Scientist: The target is a PEGA domain-containing protein from Deinococcus hopiensis: MGSMKRFGLLVLATTLLASCSTTPTPAMHSLTVTIADITQAMPVLVWNATRDEVVFDGSIAGSKVFANLPANEEYVVLARFSPGYSTVPASQKISLTGDKTITLVYAVPVPGETNR

The starting design is a 65-residue minibinder: NKGERLLRILGFKSAEEFFEYLKEMKAEIEEKYKNGELSEEEYLAEMSKYIHDHMIYEDIMEMLQ

Computed backbone of the complex, before any changes:
């Protein structure tokens, strides 16, 4: 004589869900730096002036995208000198209010010295 | 101050140090050209560096205000 008793155990589901968030989603945008009119890699500094953070200090050929940058902050894109190439202006400032492209337009104004 | 921080990133202790660097570079280039030590082509090449760095200096001076 066996009877099975089923206990309806009320499982207190402890919600593992985080509390509702009212924090605004952080705005992030991309910055694209494009080297125009030449194919060589050019030395570029990208600096977040608001945070005092160097985003990039190196060489860019063609185009480089810096993704997930804090929005609405001031960025400086500065061309370092490269012999035999010029760009005007040497630096540009922007507020990253959306996805932005900064284009560095280069010329070869003086033949010769870069052959050294 | 943003101007001071950018100066440090570029390797200068102060705006005065950057200005003296520019002044000495230009003076040396002009002296070499006057003395016949540079061709016109070499002079223009060296002056392009001076012009480039001077544009950066002007941007820094604006940031220092």
């Amino acid at each position: 004589m066996g009877s099975m008793k089923r206990f309806g155990l009320l499982v207190l589901a402890t919600t593992l869900l985080a509390s509702c968030s009212t924090t605004p989603t952080p705005a992030m945008h991309s910055l694209t730096v494009t080297i125009a009119d030449i194919t060589q890699a050019m030395p570029v500094l990208v600096w977040n002036a608001t945070r005092d953070e160097v985003v990039f200090d190196g060489s860019i050929a063609g185009s480089k995208v810096f993704a997930n940058l804090p929005a609405n902050e001031e960025y400086v894109v500065l061309a370092r000198f490269s012999p035999g190439y010029s760009t005007v202006p040497a630096s540009q400032k922007i507020s990253l209010t959306g996805d932005k492209t900064i284009t560095l337009v280069y010329a070869v104004p003086v033949p010769g010295e870069t052959n050294r | 101050n943003k101007g001071e921080r950018l100066l440090r990133i570029l390797g200068f202790k102060s705006a005065e140090e950057f200005f003296e660097y520019l002044k000495e570079m230009k003076a040396e280039i002009e002296e070499k050209y006057k003395n016949g030590e540079l061709s016109e082509e070499e002079y223009l090449a060296e002056m392009s560096k001076y012009i480039h760095d001077h544009m950066i200096y002007e941007d820094i001076m604006e940031m220092l205000q």

What is the site like?

Colleague: It is mostly strands, with hydrophobic Leu45, Trp47, Val76 and Leu78, polar Asp52 and Ser91, and loop residues including Arg80, Phe81 and Ala90. The binder meets it with helices 1 and 3. All structures and binding effects here are computed estimates, untested by experiment.

Scientist: What about glutamate in place of Lys49 and asparagine in place of Asp59, both in binder helix 3?

Colleague: Predicted binding is greatly reduced. Lys49 originally rests against target Phe81, and Asp59 hydrogen-bonds to target Ser91. The variant has no reliable pose, so either charge change could be responsible.

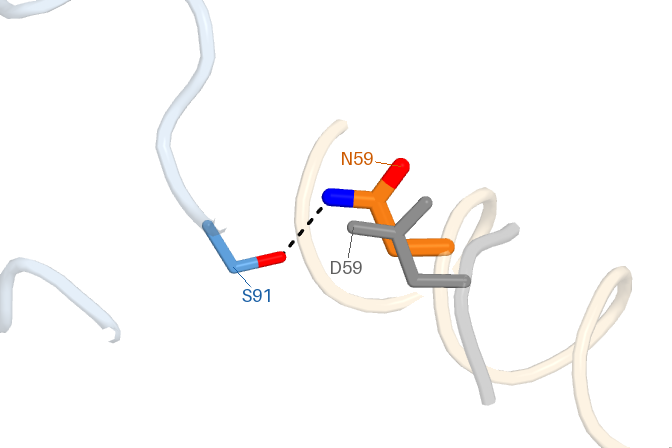
Asparagine in place of Asp59 near target Ser91, with the old side chain gray, the new orange and target residues blue. Throughout, dashed lines are the polar contacts of just the one model drawn; a bond that most other predictions lack is treated as absent in the text.

Scientist: And phenylalanine in place of Lys2, tyrosine of Arg5, tryptophan of Ser48 and glutamate of His52?

Colleague: This variant badly underperforms in silico. It docks differently, with Trp48 against target Leu45, Leu78 and Arg80. Positions 2 and 5 lose their salt bridges to target Glu74 and Asp52, and position 52 its hydrogen bonds to the backbone of target Ala79 and Phe81.

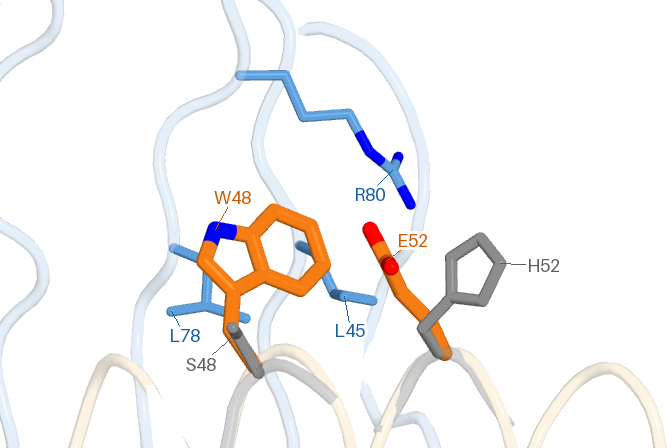
Glutamate in place of His52 and tryptophan of Ser48 by target Leu45, Leu78 and Arg80, with the old binder overlaid on the new pose.

Scientist: Lysine in place of Leu6, tyrosine of Ala45, valine of Lys49 and tyrosine of Met63?

Colleague: It is expected to be a much weaker binder, with no dependable placement. Leu6, in helix 1, normally lies against target Trp47 and Leu78, where burying a charge is probably costly.

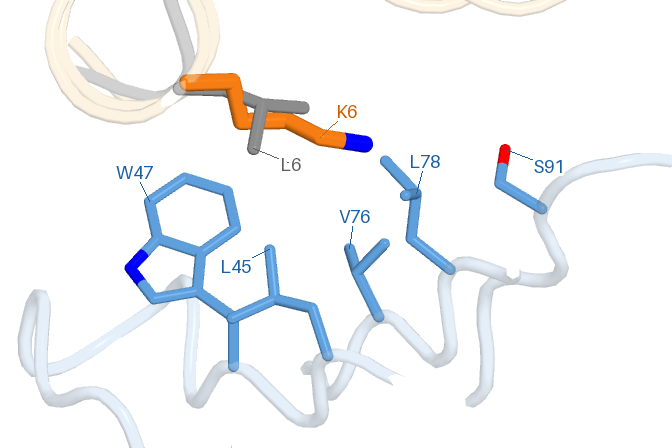
Lysine in place of Leu6, overlaid on the earlier pose, near target Trp47 and Leu78.

Scientist: Valine in place of Leu10 and leucine of Glu41?

Colleague: The pair is predicted to weaken binding sharply. Leu10 reaches target Leu78, whereas the shorter valine only grazes it, and binder Ile56 loses target Ala90. Position 41 has little contact either way, so looser packing seems the likelier cause.

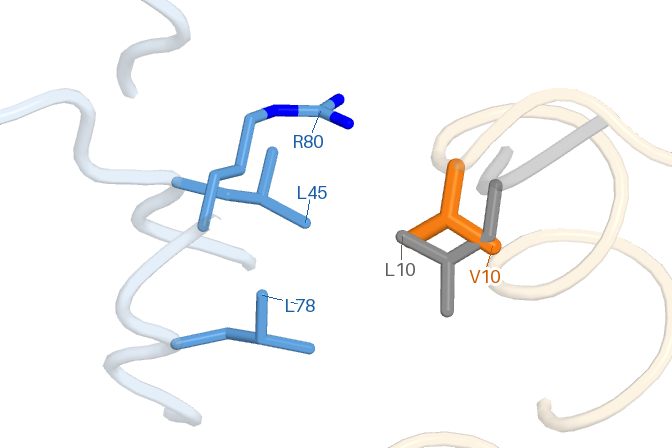
Valine in place of Leu10 beside target Leu45, Leu78 and Arg80.

Scientist: Tryptophan in place of Leu10, methionine of Leu44, tyrosine of Ala45 and methionine of Lys49?

Colleague: Predicted binding is strongly reduced, and the pose is uncertain. Tryptophan may be too bulky beside target Leu78, although the Lys49 contact with target Phe81 is also at stake.

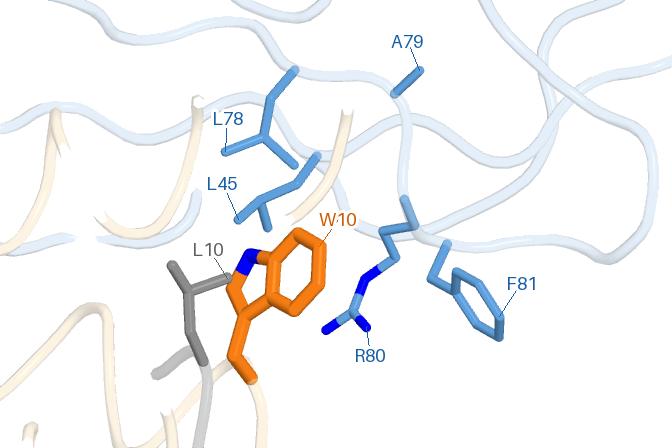
Tryptophan in place of Leu10 near target Leu45, Leu78 and Arg80.

Scientist: Tyrosine in place of Arg5, valine of Glu41, lysine of Ala45 and asparagine of Asp59?

Colleague: It underperforms heavily in silico, without a convincing pose. Tyrosine cannot reproduce arginine's salt bridge to target Asp52, and the partner of target Ser91 changes too.

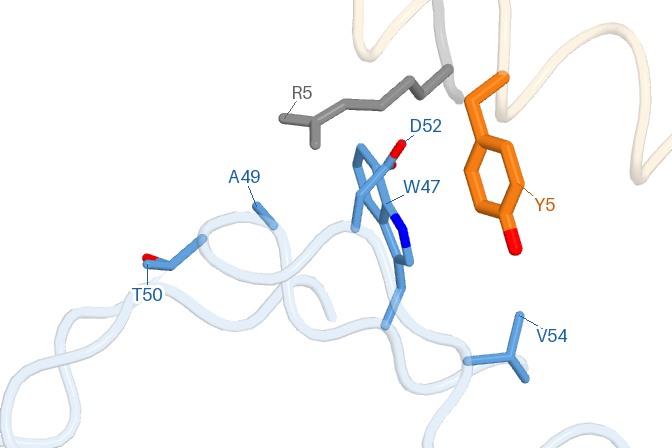
Tyrosine in place of Arg5 near target Trp47, Ala49 and Asp52.

Scientist: Lysine in place of Leu10, aspartate of both Glu41 and Glu46, and phenylalanine of Met55?

Colleague: Much weaker binding is expected, and no clear pose emerges. Lysine brings charge toward target Leu78, while a rigid ring may fit target Val88 and Ala90 less well than flexible methionine.

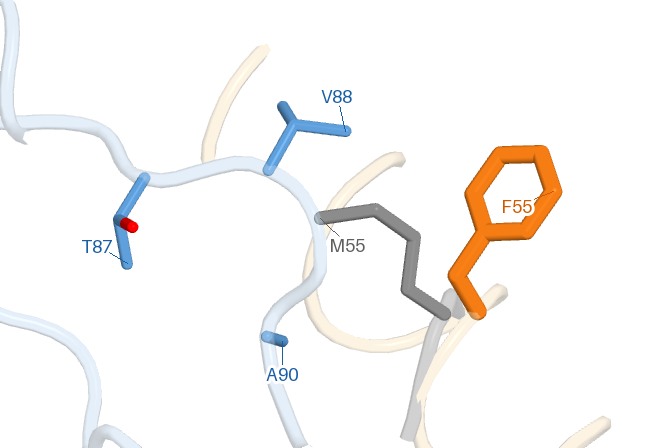
Phenylalanine in place of Met55, overlaid on the earlier pose, near target Val88 and Ala90.

Scientist: Tyrosine in place of Asp59 and serine of Glu62?

Colleague: Predicted binding is reduced. Tyr59 leans on target Val76 and Ser91 but gives up the hydrogen bond to Ser91, apparently a poor trade. Position 62 stays out of steady contact.

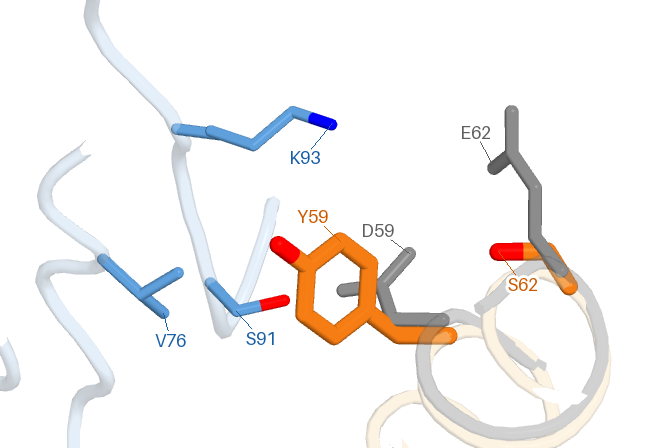
Tyrosine in place of Asp59 and serine of Glu62 near target Val76, Ser91 and Lys93.

Scientist: Tryptophan in place of Lys2, aspartate of Ile9, tryptophan of Leu10 and valine of Glu41?

Colleague: These are predicted to weaken binding greatly, leaving the pose unresolved. Ile9 covers target Leu45, Trp47 and Val54, an unlikely home for aspartate, and tryptophan cannot keep Lys2's salt bridge.

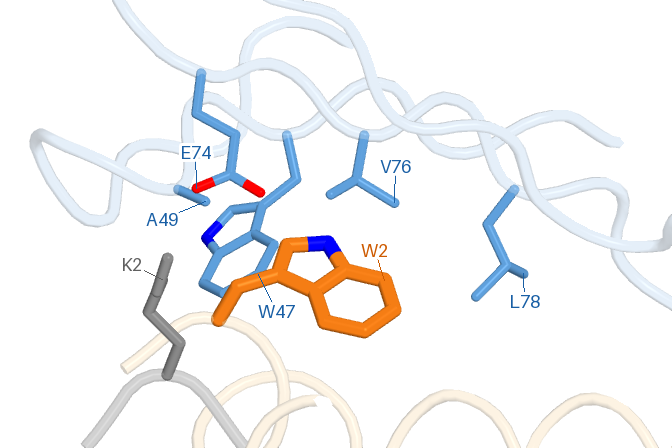
Tryptophan in place of Lys2, overlaid on the earlier pose, near target Ala49 and Glu74.

Scientist: Tyrosine in place of Arg5 and threonine of Glu62?

Colleague: This is expected to be a far weaker binder, again lacking a trustworthy pose. Since Glu62 makes no lasting contact, suspicion falls on replacing Arg5 beside target Trp47 and Asp52.

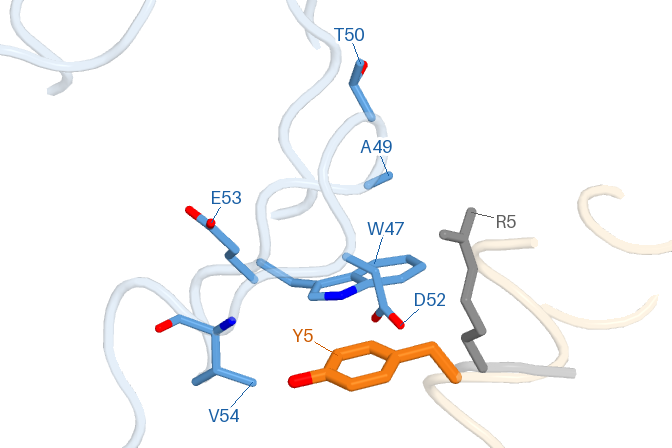
Tyrosine in place of Arg5, overlaid on the earlier pose, near target Trp47 and Asp52.

Scientist: Lysine in place of Tyr21 and phenylalanine of Met63?

Colleague: Predicted binding is improved, and both mutations enter the running best. Met63 merely brushes target Val76, but phenylalanine nestles against target Trp47, Val76, Ser91 and Lys93. That probably explains the gain, as position 21, in helix 2, stays off the interface. The pose shifts: Lys2 and Arg5 lose their salt bridges, while the backbone of binder residues 3 to 5 hydrogen-bonds to target Asp52. Carboxylates suit the free amides at a helix's start.

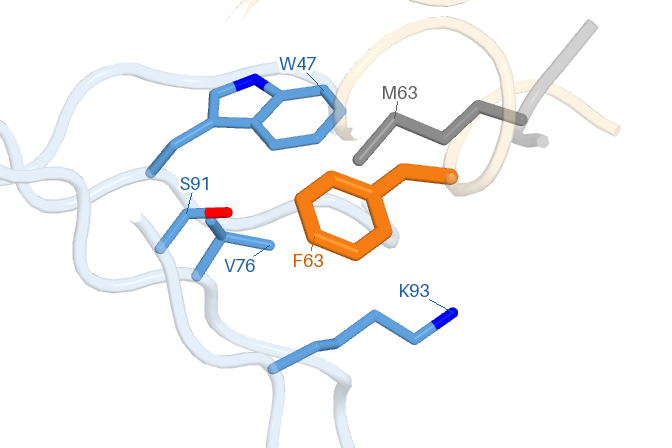
Phenylalanine in place of Met63 among target Trp47, Val76, Ser91 and Lys93.

Scientist: On that design, tryptophan in place of Arg5 and serine of Glu41?

Colleague: It underperforms the running best by a wide margin in silico. Trp5 touches target Trp47 and Asp52, but the binder moves and those backbone hydrogen bonds disappear. The large ring plausibly displaces the helix tip.

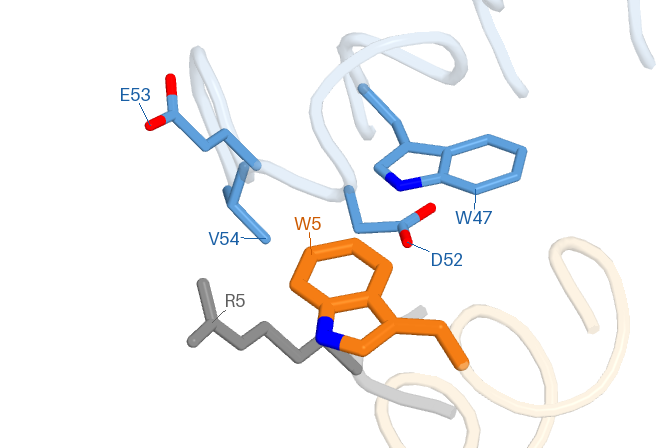
Tryptophan in place of Arg5 beside target Trp47 and Asp52.

Scientist: Arginine in place of Lys49, phenylalanine of His52, serine of Asp59 and glutamine of Phe63?

Colleague: Predicted binding is severely reduced. The binder reorients, and positions 49, 59 and 63 lose contact. Phe52 finds target Leu45, Leu78 and Arg80, but lacks histidine's ring nitrogens for bonding to the target backbone.

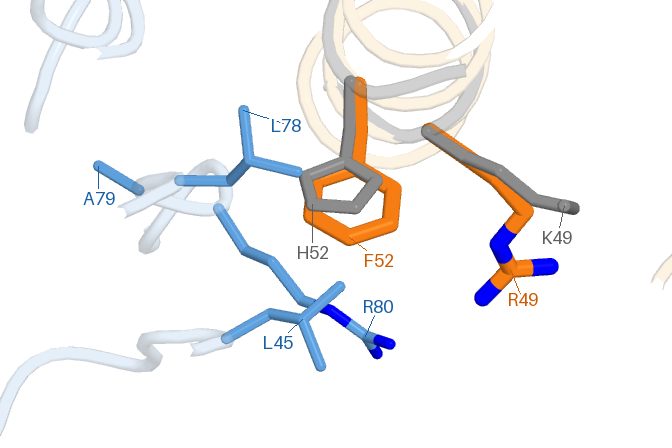
Phenylalanine in place of His52 and arginine of Lys49 near target Leu45, Leu78 and Arg80, with the old binder overlaid on the new pose.

Scientist: Glutamate in place of both Arg5 and Ile56?

Colleague: That is predicted to weaken binding drastically, and no firm pose remains. Glu5 might repel target Asp52, while Glu56 puts charge where isoleucine covers target Leu78 and Ala90.

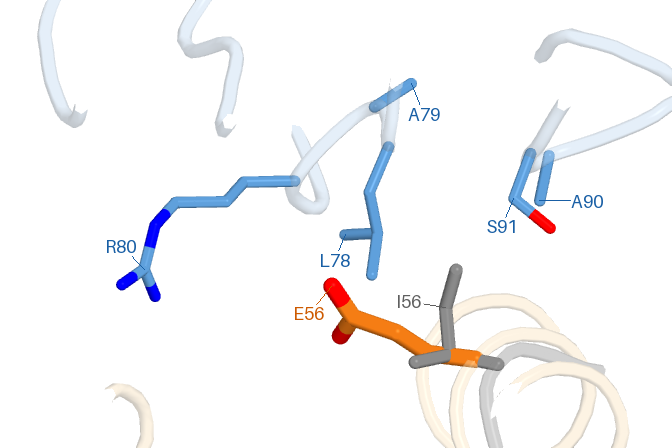
Glutamate in place of Ile56, overlaid on the earlier pose, near target Leu78 and Ala90.

Scientist: Glutamine in place of Asn1, lysine of Arg5, alanine of Ile9 and leucine of Ile56?

Colleague: It outperforms the running best in silico, so all four carry forward. Lys5 and Leu56 preserve their predecessors' contacts, and Gln1 makes none. Ala9 gives up target Val54 but retains a backbone hydrogen bond to target Arg80. Although Gly3 lets go of target Asp52, Leu6 gains target Leu78 and Leu10 gains target Leu45. The helices may seat more snugly, but no single mutation can take credit.

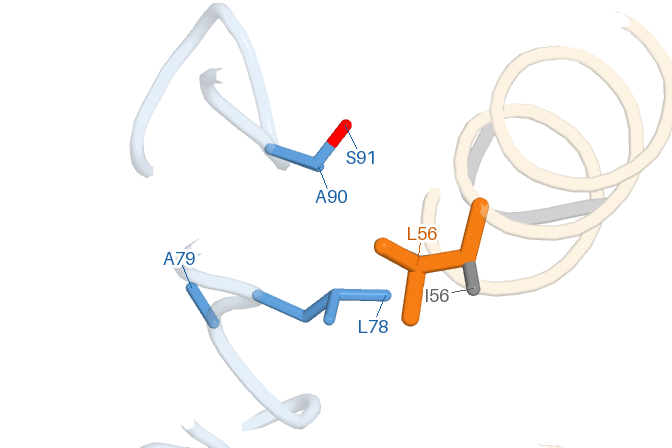
Leucine in place of Ile56 beside target Leu78 and Ala90.

Scientist: From there, arginine in place of Lys5 and glutamate of Leu6?

Colleague: A much weaker binder is expected. The pose changes and both positions disengage. Arginine serves in earlier designs, so the likelier problem is glutamate facing target Leu45, Trp47 and Leu78.

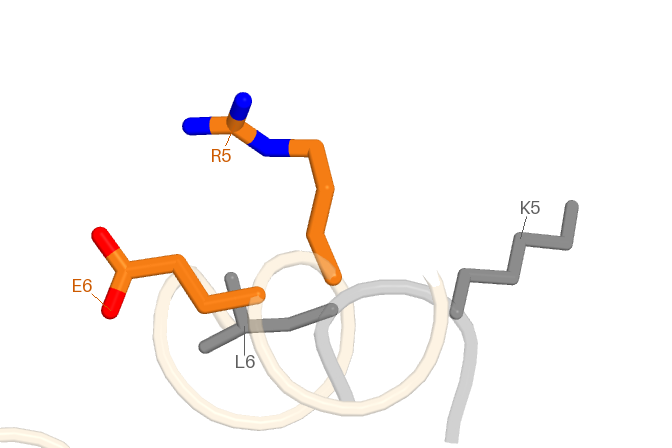
Glutamate in place of Leu6 and arginine of Lys5, with the old binder overlaid on the new pose and no target residue close enough to draw.

Scientist: Arginine in place of Lys5, tryptophan of His52, glutamine of Asp59 and isoleucine of Phe63?

Colleague: Predicted binding is greatly reduced, with no credible pose. Three contact points on helix 3 change together, and tryptophan may crowd the target loop that histidine bonds to.

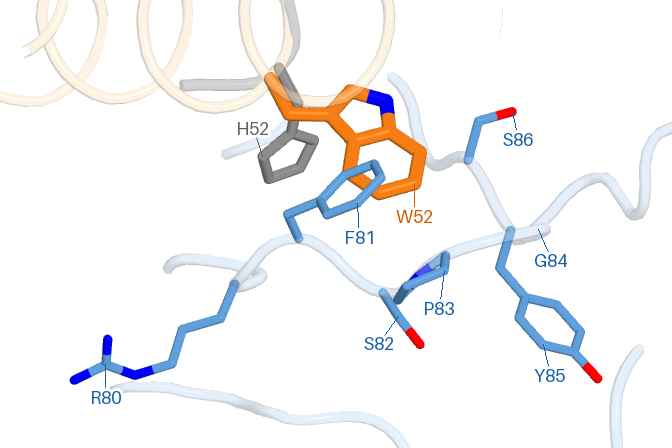
Tryptophan in place of His52, overlaid on the earlier pose, near target Arg80 through Ser86.

Scientist: Histidine in place of both Gln1 and Glu4, glutamine of Leu10 and leucine of Lys49?

Colleague: It falls far short in silico and cannot be placed reliably. Polar glutamine probably suits target Leu45 poorly, though Glu4 and Lys49 are also interface residues.

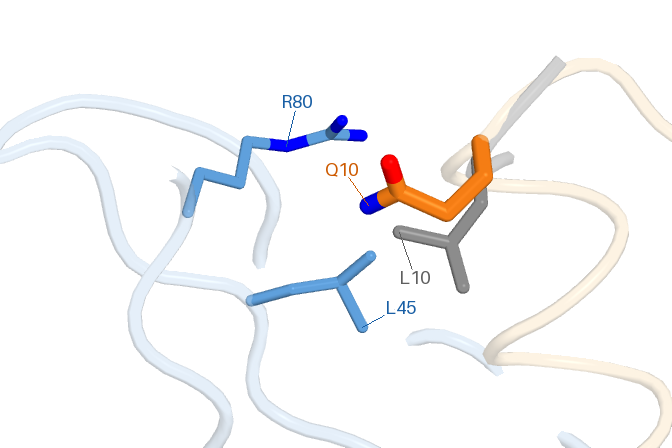
Glutamine in place of Leu10, overlaid on the earlier pose, near target Leu45 and Arg80.

Scientist: Which design is best overall?

Colleague: The one carrying Gln1, Lys5, Ala9, Lys21, Leu56 and Phe63. It has a confidently modeled interface and is predicted to bind far more strongly than the start: QKGEKLLRALGFKSAEEFFEKLKEMKAEIEEKYKNGELSEEEYLAEMSKYIHDHMLYEDIMEFLQ

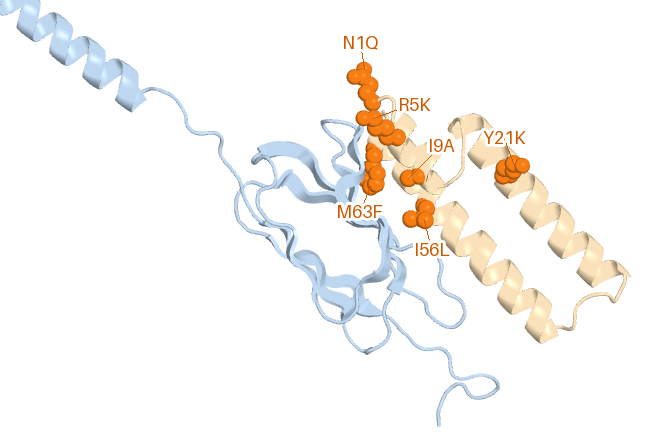
The final complex, with the target pale blue, the binder pale orange and side chains that differ from the start as orange spheres.

Scientist: What does this target want from a binder?

Colleague: The predictions favor hydrophobic coverage of target Leu45, Trp47, Val76, Leu78 and Ala90, supplied by binder Leu6, Leu10, Met55, Leu56, Ile60, Phe63 and Leu64. Polar anchors surround it: the start of helix 1 at target Asp52, binder His52 at the backbone of target Ala79 and Phe81, and binder Asp59 at target Ser91. Lysine or arginine suits position 5, alanine suffices at 9, and Lys49 rests on target Phe81.

They disfavor charges at 6, 10 or 56, aromatics at 5, resizing Leu10, and replacing Lys49, His52 or Asp59, though these lessons all come from combined mutations.